# Nanobody mutations against an enamine/imine deaminase

The target is the enamine/imine deaminase of Mycobacteroides salmoniphilum.

Target sequence: MVDIHYGPLWKYKGRTGYAEYVETSAVAGTLYISGQAGYSSSGELPKKDMRTQIRNTFANIARLLKAANYPTNHVIKIHIYVTDMERALEAYDEVTEGLQQWGAAPTSVMTEVSRLASPDMLCEIEAVAVR

Starting nanobody, numbered sequentially along the chain: QVQLQESGGGLVQAGGSLRLSCAASGNISSDDAMGWYRQAPGKEREFVAGIISNRIKSYADSVKGRFTISRDNAKNTVYLQMNSLKPEDTAVYYCAVYTEDGKLSEKTVSYWGQGTQVTVSS

The predicted pose of the binder on its target:
């Protein structure tokens, strides 16, 4: 059985933002999830809408975790790529709500980049989970 | 304007168990984080466990696997289940509430309880 141990936690409006570190032991498997973007279930990308793209991205990662039979609370690392840091920080409560729904406090970094692979993509998130 | 009252401390033999409770009253929100610290004689106060939103828990290395934090948001009460107690767990245990955003640490605690003594005999 995998053991996931969180270091000191960060709180944002009553929700977890990330852990200072995550230690794992007794790992039987590791899942690497390619960067996911904010496409809706119908395949639409909400243009100029950072909040909805972040929310959709968390849902898309959760769908992949379920398909691979990994619990959402076993996500131990995320990297958040955004094209507009100010808009992303204004919408950071979408990140902490997504983590709340997962029940996870992964290690995290958020980085502003000049472009993502599609011109309408505002965020992309990659993740690692264990079991 | 938050008042914290710990209970459940006492004397227990090594290997035994205790359950601490801390009831919060006043202007407390279910959005506030809660935790436990302890201070042994002659030592600095140290982090024991923290909980955010009833789901995300963090523990000091010295207690992981033995202690479990939980929270009842309806009662604004945080619990610490302490199993496999050792003499080195002897300390005054303090309840903590964090109302501000940021890192959960001793320096960011907004309100402290009065403390409850836990004594573990060999």
């Amino acid at each position: 059985m995998v053991d996931i141990h969180y270091g000191p936690l960060w709180k944002y409006k009553g929700r977890t933002g990330y852990a200072e570190y995550v230690e794992t032991s007794a790992v039987a498997g590791t899942l690497y999830i390619s960067g996911q973007a904010g496409y809706s279930s119908s395949g639409e990308l909400p243009k100029k809408d950072m909040r909805t793209q972040i929310r959709n991205t968390f849902a898309n990662i959760a769908r992949l975790l379920k398909a691979a039979n990994y619990p959402t609370n076993h996500v131990i690392k995320i990297h958040i790529y955004v094209t507009d840091m100010e808009r992303a920080l204004e919408a950071y409560d979408e990140v902490t709500e997504g983590l709340q729904q997962w029940g996870a406090a992964p290690t995290s970094v958020m980085t502003e980049v000049s472009r993502l692979a599609s011109p309408d993509m505002l965020c992309e998130i990659e993740a690692v989970a264990v079991r | 304007q938050v008042q914290l009252q710990e209970s459940g401390g006492g004397l227990v033999q090594a290997g035994g168990s205790l359950r601490l409770s801390c009831a919060a009253s006043g202007n407390i929100s279910s959005d506030d984080a809660m935790g436990w610290y302890r201070q042994a004689p002659g030592k600095e106060r140290e982090f024991v466990a923290g909980i955010i939103s009833n789901r995300i828990k963090s523990y000091a290395d010295s207690v992981k696997g033995r202690f479990t934090i939980s929270r009842d948001n309806a009662k604004n009460t945080v619990y610490l289940q302490m199993n496999s107690l050792k003499p080195e767990d002897t300390a005054v245990y303090y309840c903590a509430v964090y109302t501000e955003d940021g890192k959960l640490s001793e320096k960011t605690v907004s309100y402290w309880g009065q403390g409850t003594q836990v004594t573990v005999s060999s």

Nothing here was tested in an assay: all structures and effects on binding are a model's predictions.

## D31I and R55T

What happens when the starting binder takes D31I in CDR1 and R55T in CDR2?

Prediction: The candidate comes out about level, so the start remains the running best. D31 rested against target G14, and R55 hydrogen-bonded to the backbone of target Q100. Neither replacement keeps a lasting contact, although binder D32 takes over at G14. The original contacts appear dispensable here.

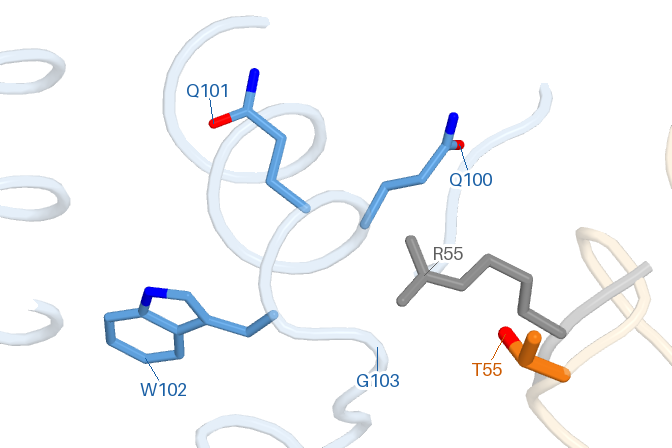
R55T near target Q100 and G103, with the old side chain gray, the new one orange and target residues blue. Each close-up shows one of several predicted models, with close polar atoms joined by dashes; the text goes by what most predictions agree on, which may be fewer bonds.

## E100D

Does it matter if E100D shortens an acidic side chain in CDR3?

Prediction: The mutation is computed to be unfavorable and is dropped. Binder E100 only grazed target K11, yet with aspartate the model cannot place the nanobody reliably. So faint a contact does not explain the result.

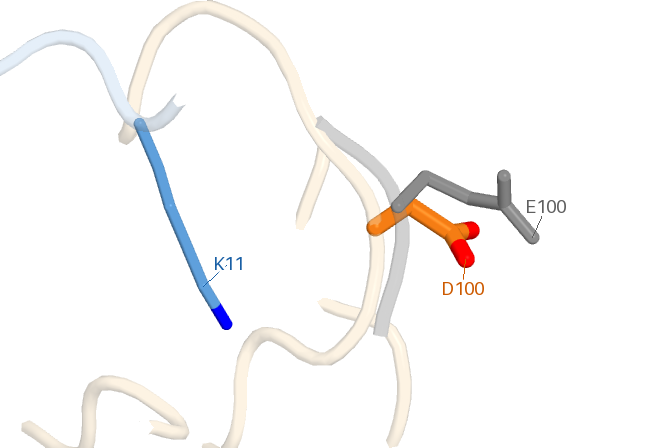
E100D beside target K11.

## S53G and Y98F

How does the binder fare with S53G in CDR2 and Y98F in CDR3?

Prediction: It comes out behind, without a dependable binding pose, and neither mutation is kept. Each removes a hydroxyl: that of S53 hydrogen-bonded to target Q100, while Y98 merely brushed target K11. Losing the hydrogen bond may matter, but the two effects cannot be separated.

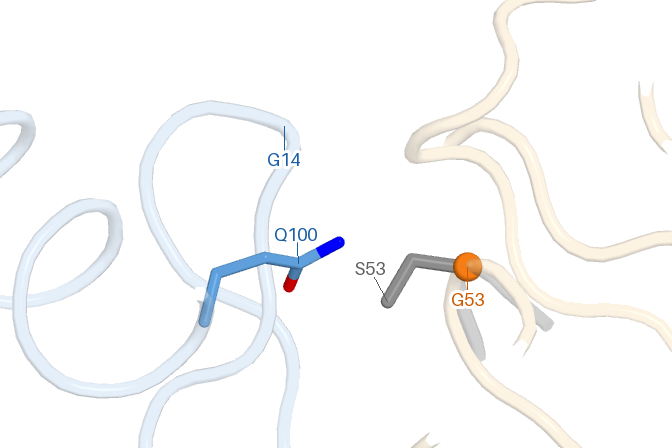
S53G with target G14 and Q100.

## I52V and R55N

What comes of pairing I52V with R55N in CDR2?

Prediction: The pair is computed to be roughly neutral, and the running best stands. I52 lay against target L9, K11, R15 and T16; the smaller valine retains only L9 and T16. N55 gives up the bond to the target Q100 backbone. Nearby shifts may compensate: binder N54 meets Q100, and binder D32 replaces D101 in a salt bridge with target K11.

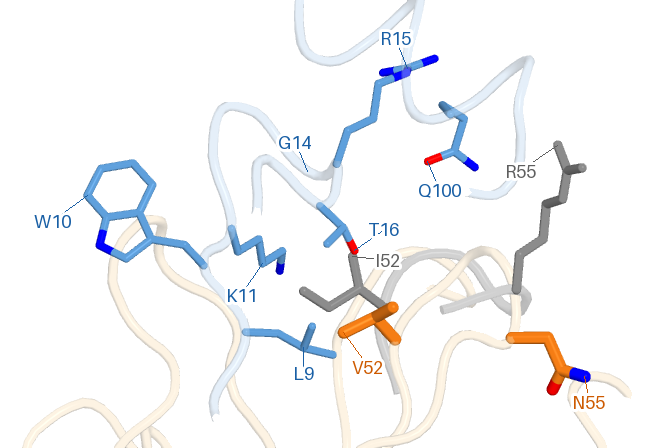
I52V and R55N with target L9, K11, R15, T16 and Q100.

## Y59T and K103L

What do Y59T in CDR2 and K103L in CDR3 do together?

Prediction: They come out ahead, and this candidate becomes the running best. Y59 scarcely reached target H5 and Y6, whereas T59 hydrogen-bonds to H5 through its own backbone. K103 leaned on target W10, while L103 sits against target P8 and E20. Leucine plausibly suits the nonpolar proline ring, though either mutation could supply the gain.

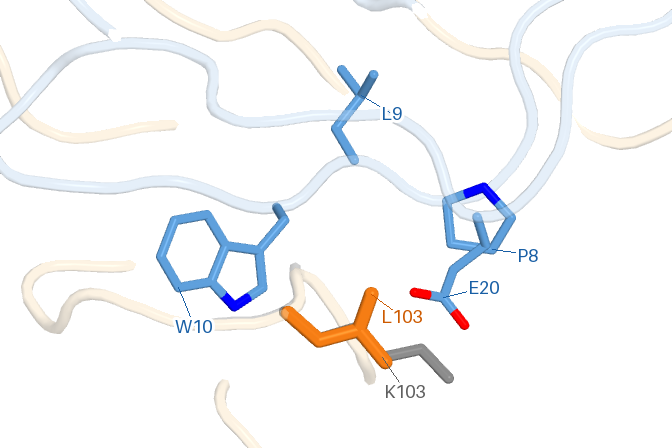
K103L among target P8, L9, W10 and E20.

## D101Y

What if D101Y puts an aromatic ring at this CDR3 position?

Prediction: The candidate falls far behind in the prediction and is discarded. D101 nestled against target K11 and Y12, formed a salt bridge with K11 and hydrogen-bonded to the K13 backbone. With tyrosine, no reliable pose emerges. The site probably prefers a compact, negatively charged hydrogen-bond acceptor to a bulky neutral ring.

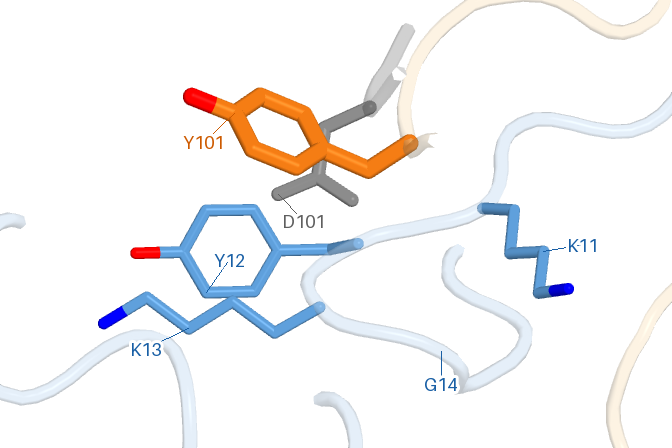
D101Y beside target K11, Y12 and K13.

## R55Y

How does R55Y in CDR2 compare with the running best?

Prediction: It is computed to be favorable and is carried forward. Arginine's hydrogen bond to the target Q100 backbone gives way to a ring lying against target Q100 and G103. Glycine leaves its backbone exposed, which may offer a good surface for a flat side chain. Binder D31 also gains a backbone hydrogen bond to target K11, and binder I56 shifts from target G103 to A105.

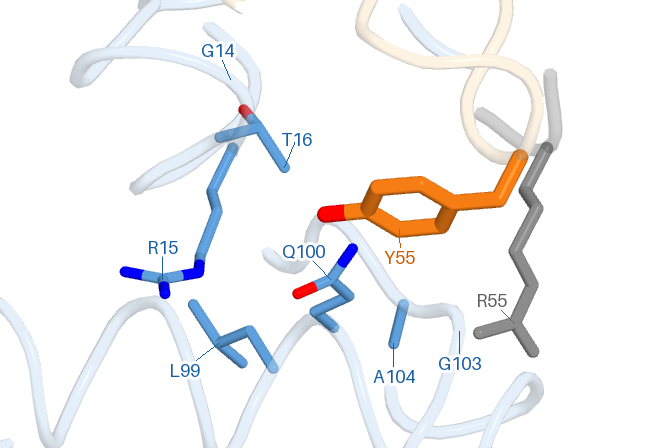
R55Y near target L99, Q100, G103 and A104.

## Y55G and L104V

What follows from trimming both loops, with Y55G in CDR2 and L104V in CDR3?

Prediction: This candidate comes out far behind, and the running best is unchanged. G55 loses the ring's contacts with target Q100 and G103. V104, like leucine, touches target L9 and K11 and bonds backbone to backbone with L9. The missing ring is the more visible explanation, but valine may also fill its space less well.

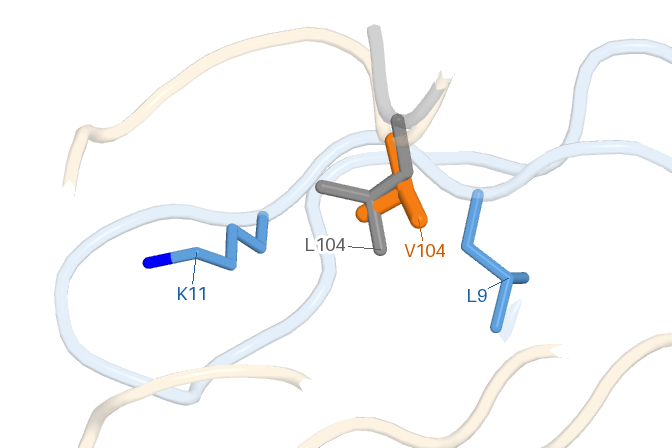
L104V against target L9 and K11.

## I56Y and K107E

Where do I56Y in CDR2 and K107E in CDR3 leave the binder?

Prediction: It comes out ahead, making a new running best with both mutations. I56 made nonpolar contacts with target Y6, L9, T16, A104 and A105. Y56 keeps T16 and A105 and adds hydrogen bonds to the backbone of target L99 and Q100, in a helix. Binder position 107 has no persistent contact before or after, so tyrosine is the likelier contributor, although it is not tested alone here.

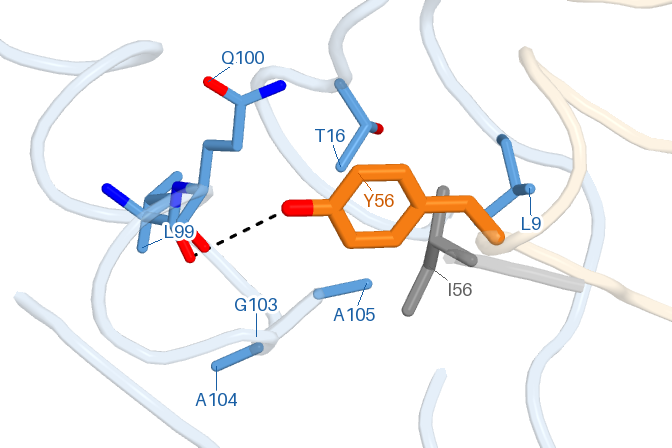
I56Y with target L9, T16, L99, Q100 and A105.

## K57L and Y98G

What is the effect of K57L in CDR2 together with Y98G in CDR3?

Prediction: The pair is computed to be strongly unfavorable and is set aside. K57 only skimmed target Y6 and L9, as Y98 did target K11, yet the model no longer settles on a pose. These contacts explain little. Removing the ring at 98 might disturb the support for CDR3.

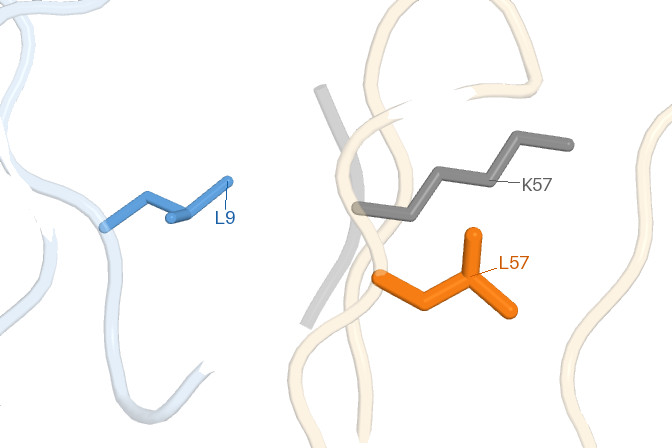
K57L near target L9.

## Y56I and L103K

What happens when Y56I and L103K restore two starting residues?

Prediction: The candidate lands far behind, so Y56 and L103 stay. I56 touches target L9, T16 and G103 through A105, but cannot make tyrosine's hydrogen bonds to the L99 and Q100 backbone. K103 keeps the leucine's contacts with target P8 and W10 but loses E20. Binder D31 also lets go of target K11 and K13. Either reversal could contribute.

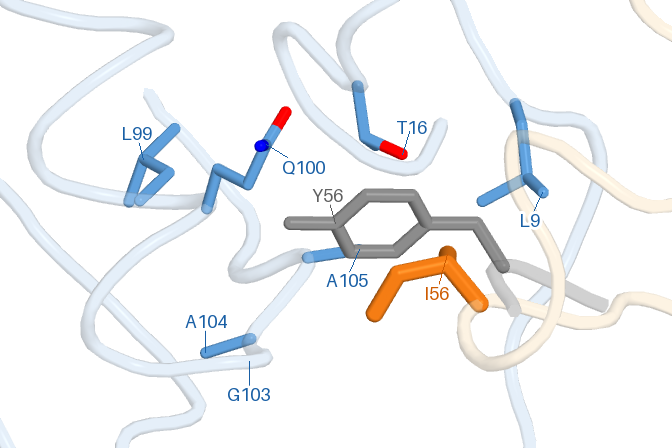
Y56I with target L9, T16, L99, Q100 and A105.

## Y56V

How does Y56V fare as the only mutation?

Prediction: It is computed to be highly unfavorable and is not kept. Valine touches target L9 and T16, but the contact with A105 and the hydrogen bonds to the L99 and Q100 backbone disappear. This isolates the importance of binder position 56, which seems to need tyrosine's reach and polar tip.

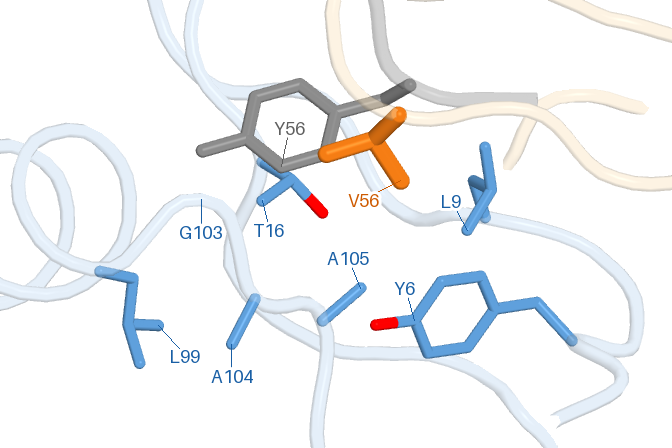
Y56V near target L9, T16, L99 and A105.

## I52F and Y56A

What if I52F and Y56A move the aromatic bulk within CDR2?

Prediction: The result is far behind the running best, which stands. I52 spanned target L9, K11, G14, R15 and T16, while the larger F52 meets only R15 and T16, suggesting a poorer fit. A56 just grazes target L9 and loses tyrosine's hydrogen bonds. Given Y56V, that loss alone might account for the outcome.

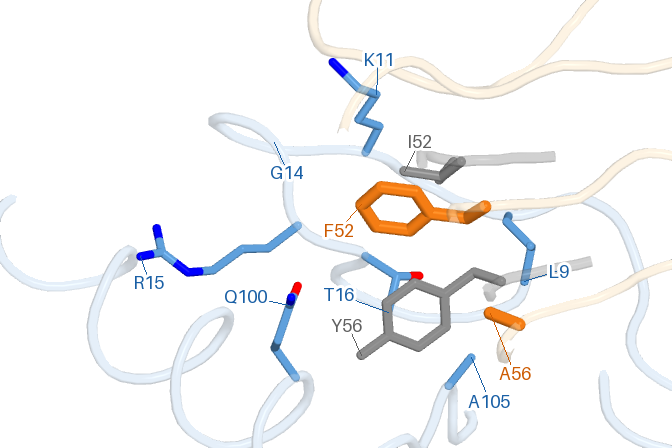
I52F and Y56A with target L9, K11, R15, T16 and Q100.

## I52V and Y98L

How does the binder respond to I52V in CDR2 with Y98L in CDR3?

Prediction: It comes out far behind, with no trustworthy pose, and both mutations are dropped. I52 covered target L9, K11 and G14 through T16, whereas Y98 hardly met K11. I52V was tolerated earlier alongside R55N, and every candidate altering Y98 loses its pose. Suspicion therefore falls on Y98L, though no Y98 mutation is tested alone.

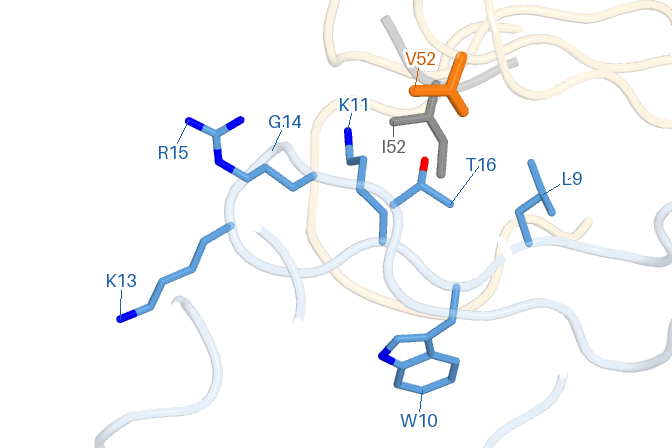
I52V among target L9, K11, G14, R15 and T16.

## D31S and L104V

What does D31S in CDR1 do in combination with L104V in CDR3?

Prediction: The combination is computed to be very unfavorable and is left out. D31 touched target K13 and bonded through its backbone to K11, while L104 lay against target L9 and K11. The mutant cannot be placed with confidence. Less negative charge near the lysines or a smaller side chain at 104 could be responsible.

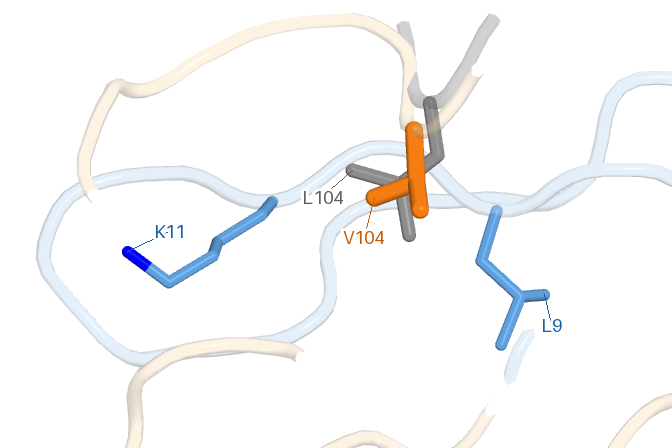
L104V beside target L9 and K11.

## G102L and L104V

What happens when CDR3 takes both G102L and L104V?

Prediction: The candidate trails far behind, its pose uncertain, and the running best holds. Binder G102 and L104 made backbone-to-backbone hydrogen bonds with target K11 and L9, respectively. Leucine at 102 could crowd this pairing or prevent a bend that glycine allows, but L104V may share the blame.

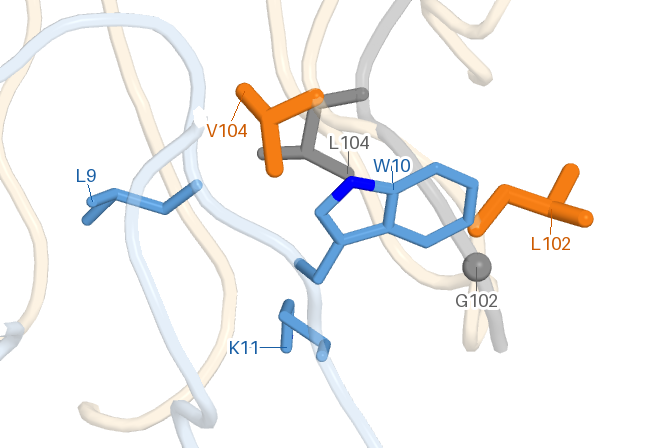
G102L and L104V along target L9, W10 and K11.

## The overall best design

The best design carries R55Y, I56Y, Y59T, K103L and K107E. It comes out far ahead of the start in the prediction, with a confidently modelled interface.

Its sequence: QVQLQESGGGLVQAGGSLRLSCAASGNISSDDAMGWYRQAPGKEREFVAGIISNYYKSTADSVKGRFTISRDNAKNTVYLQMNSLKPEDTAVYYCAVYTEDGLLSEETVSYWGQGTQVTVSS

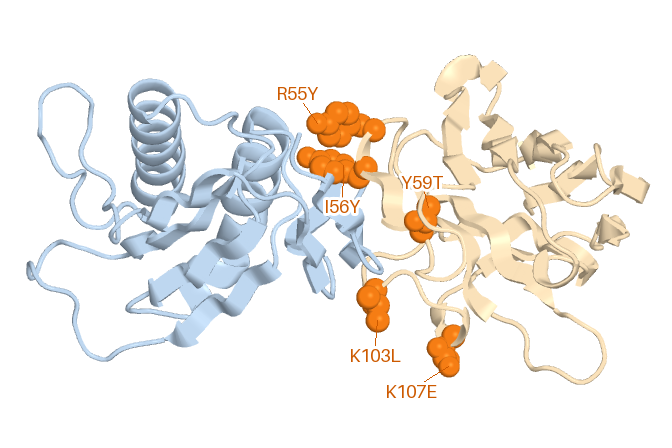
The final complex, with the target pale blue, the binder pale orange and side chains that differ from the start as orange spheres.

## What does this target want from a binder?

The predictions favor a CDR3 that pairs with the target strand at L9 through K11. That means keeping glycine at binder position 102 and leucine at 104, with a compact acid, D101, facing target K11 and K13. Leucine at 103 covers target P8, W10 and E20, although its benefit is not isolated.

In CDR2, the predictions favor tyrosine at both 55 and 56. In the final model, Y55 lies against target G103 and hydrogen-bonds to its backbone, while Y56 bonds to the backbone of target L99 and Q100. A medium-sized nonpolar side chain, I52, fits between target L9 and T16. Binder S58, T59, D61 and K64 extend the interface over target H5 through G7, Y21 and E23, with K64 forming a salt bridge to E23.

The clearest things to avoid, by these predictions, are tyrosine at binder position 101, a small nonpolar residue at 56 and shortening E100 to aspartate. Replacing Y98 or making L104V also looks risky, though both are seen only alongside other mutations. A residue with little target contact is not necessarily free to change.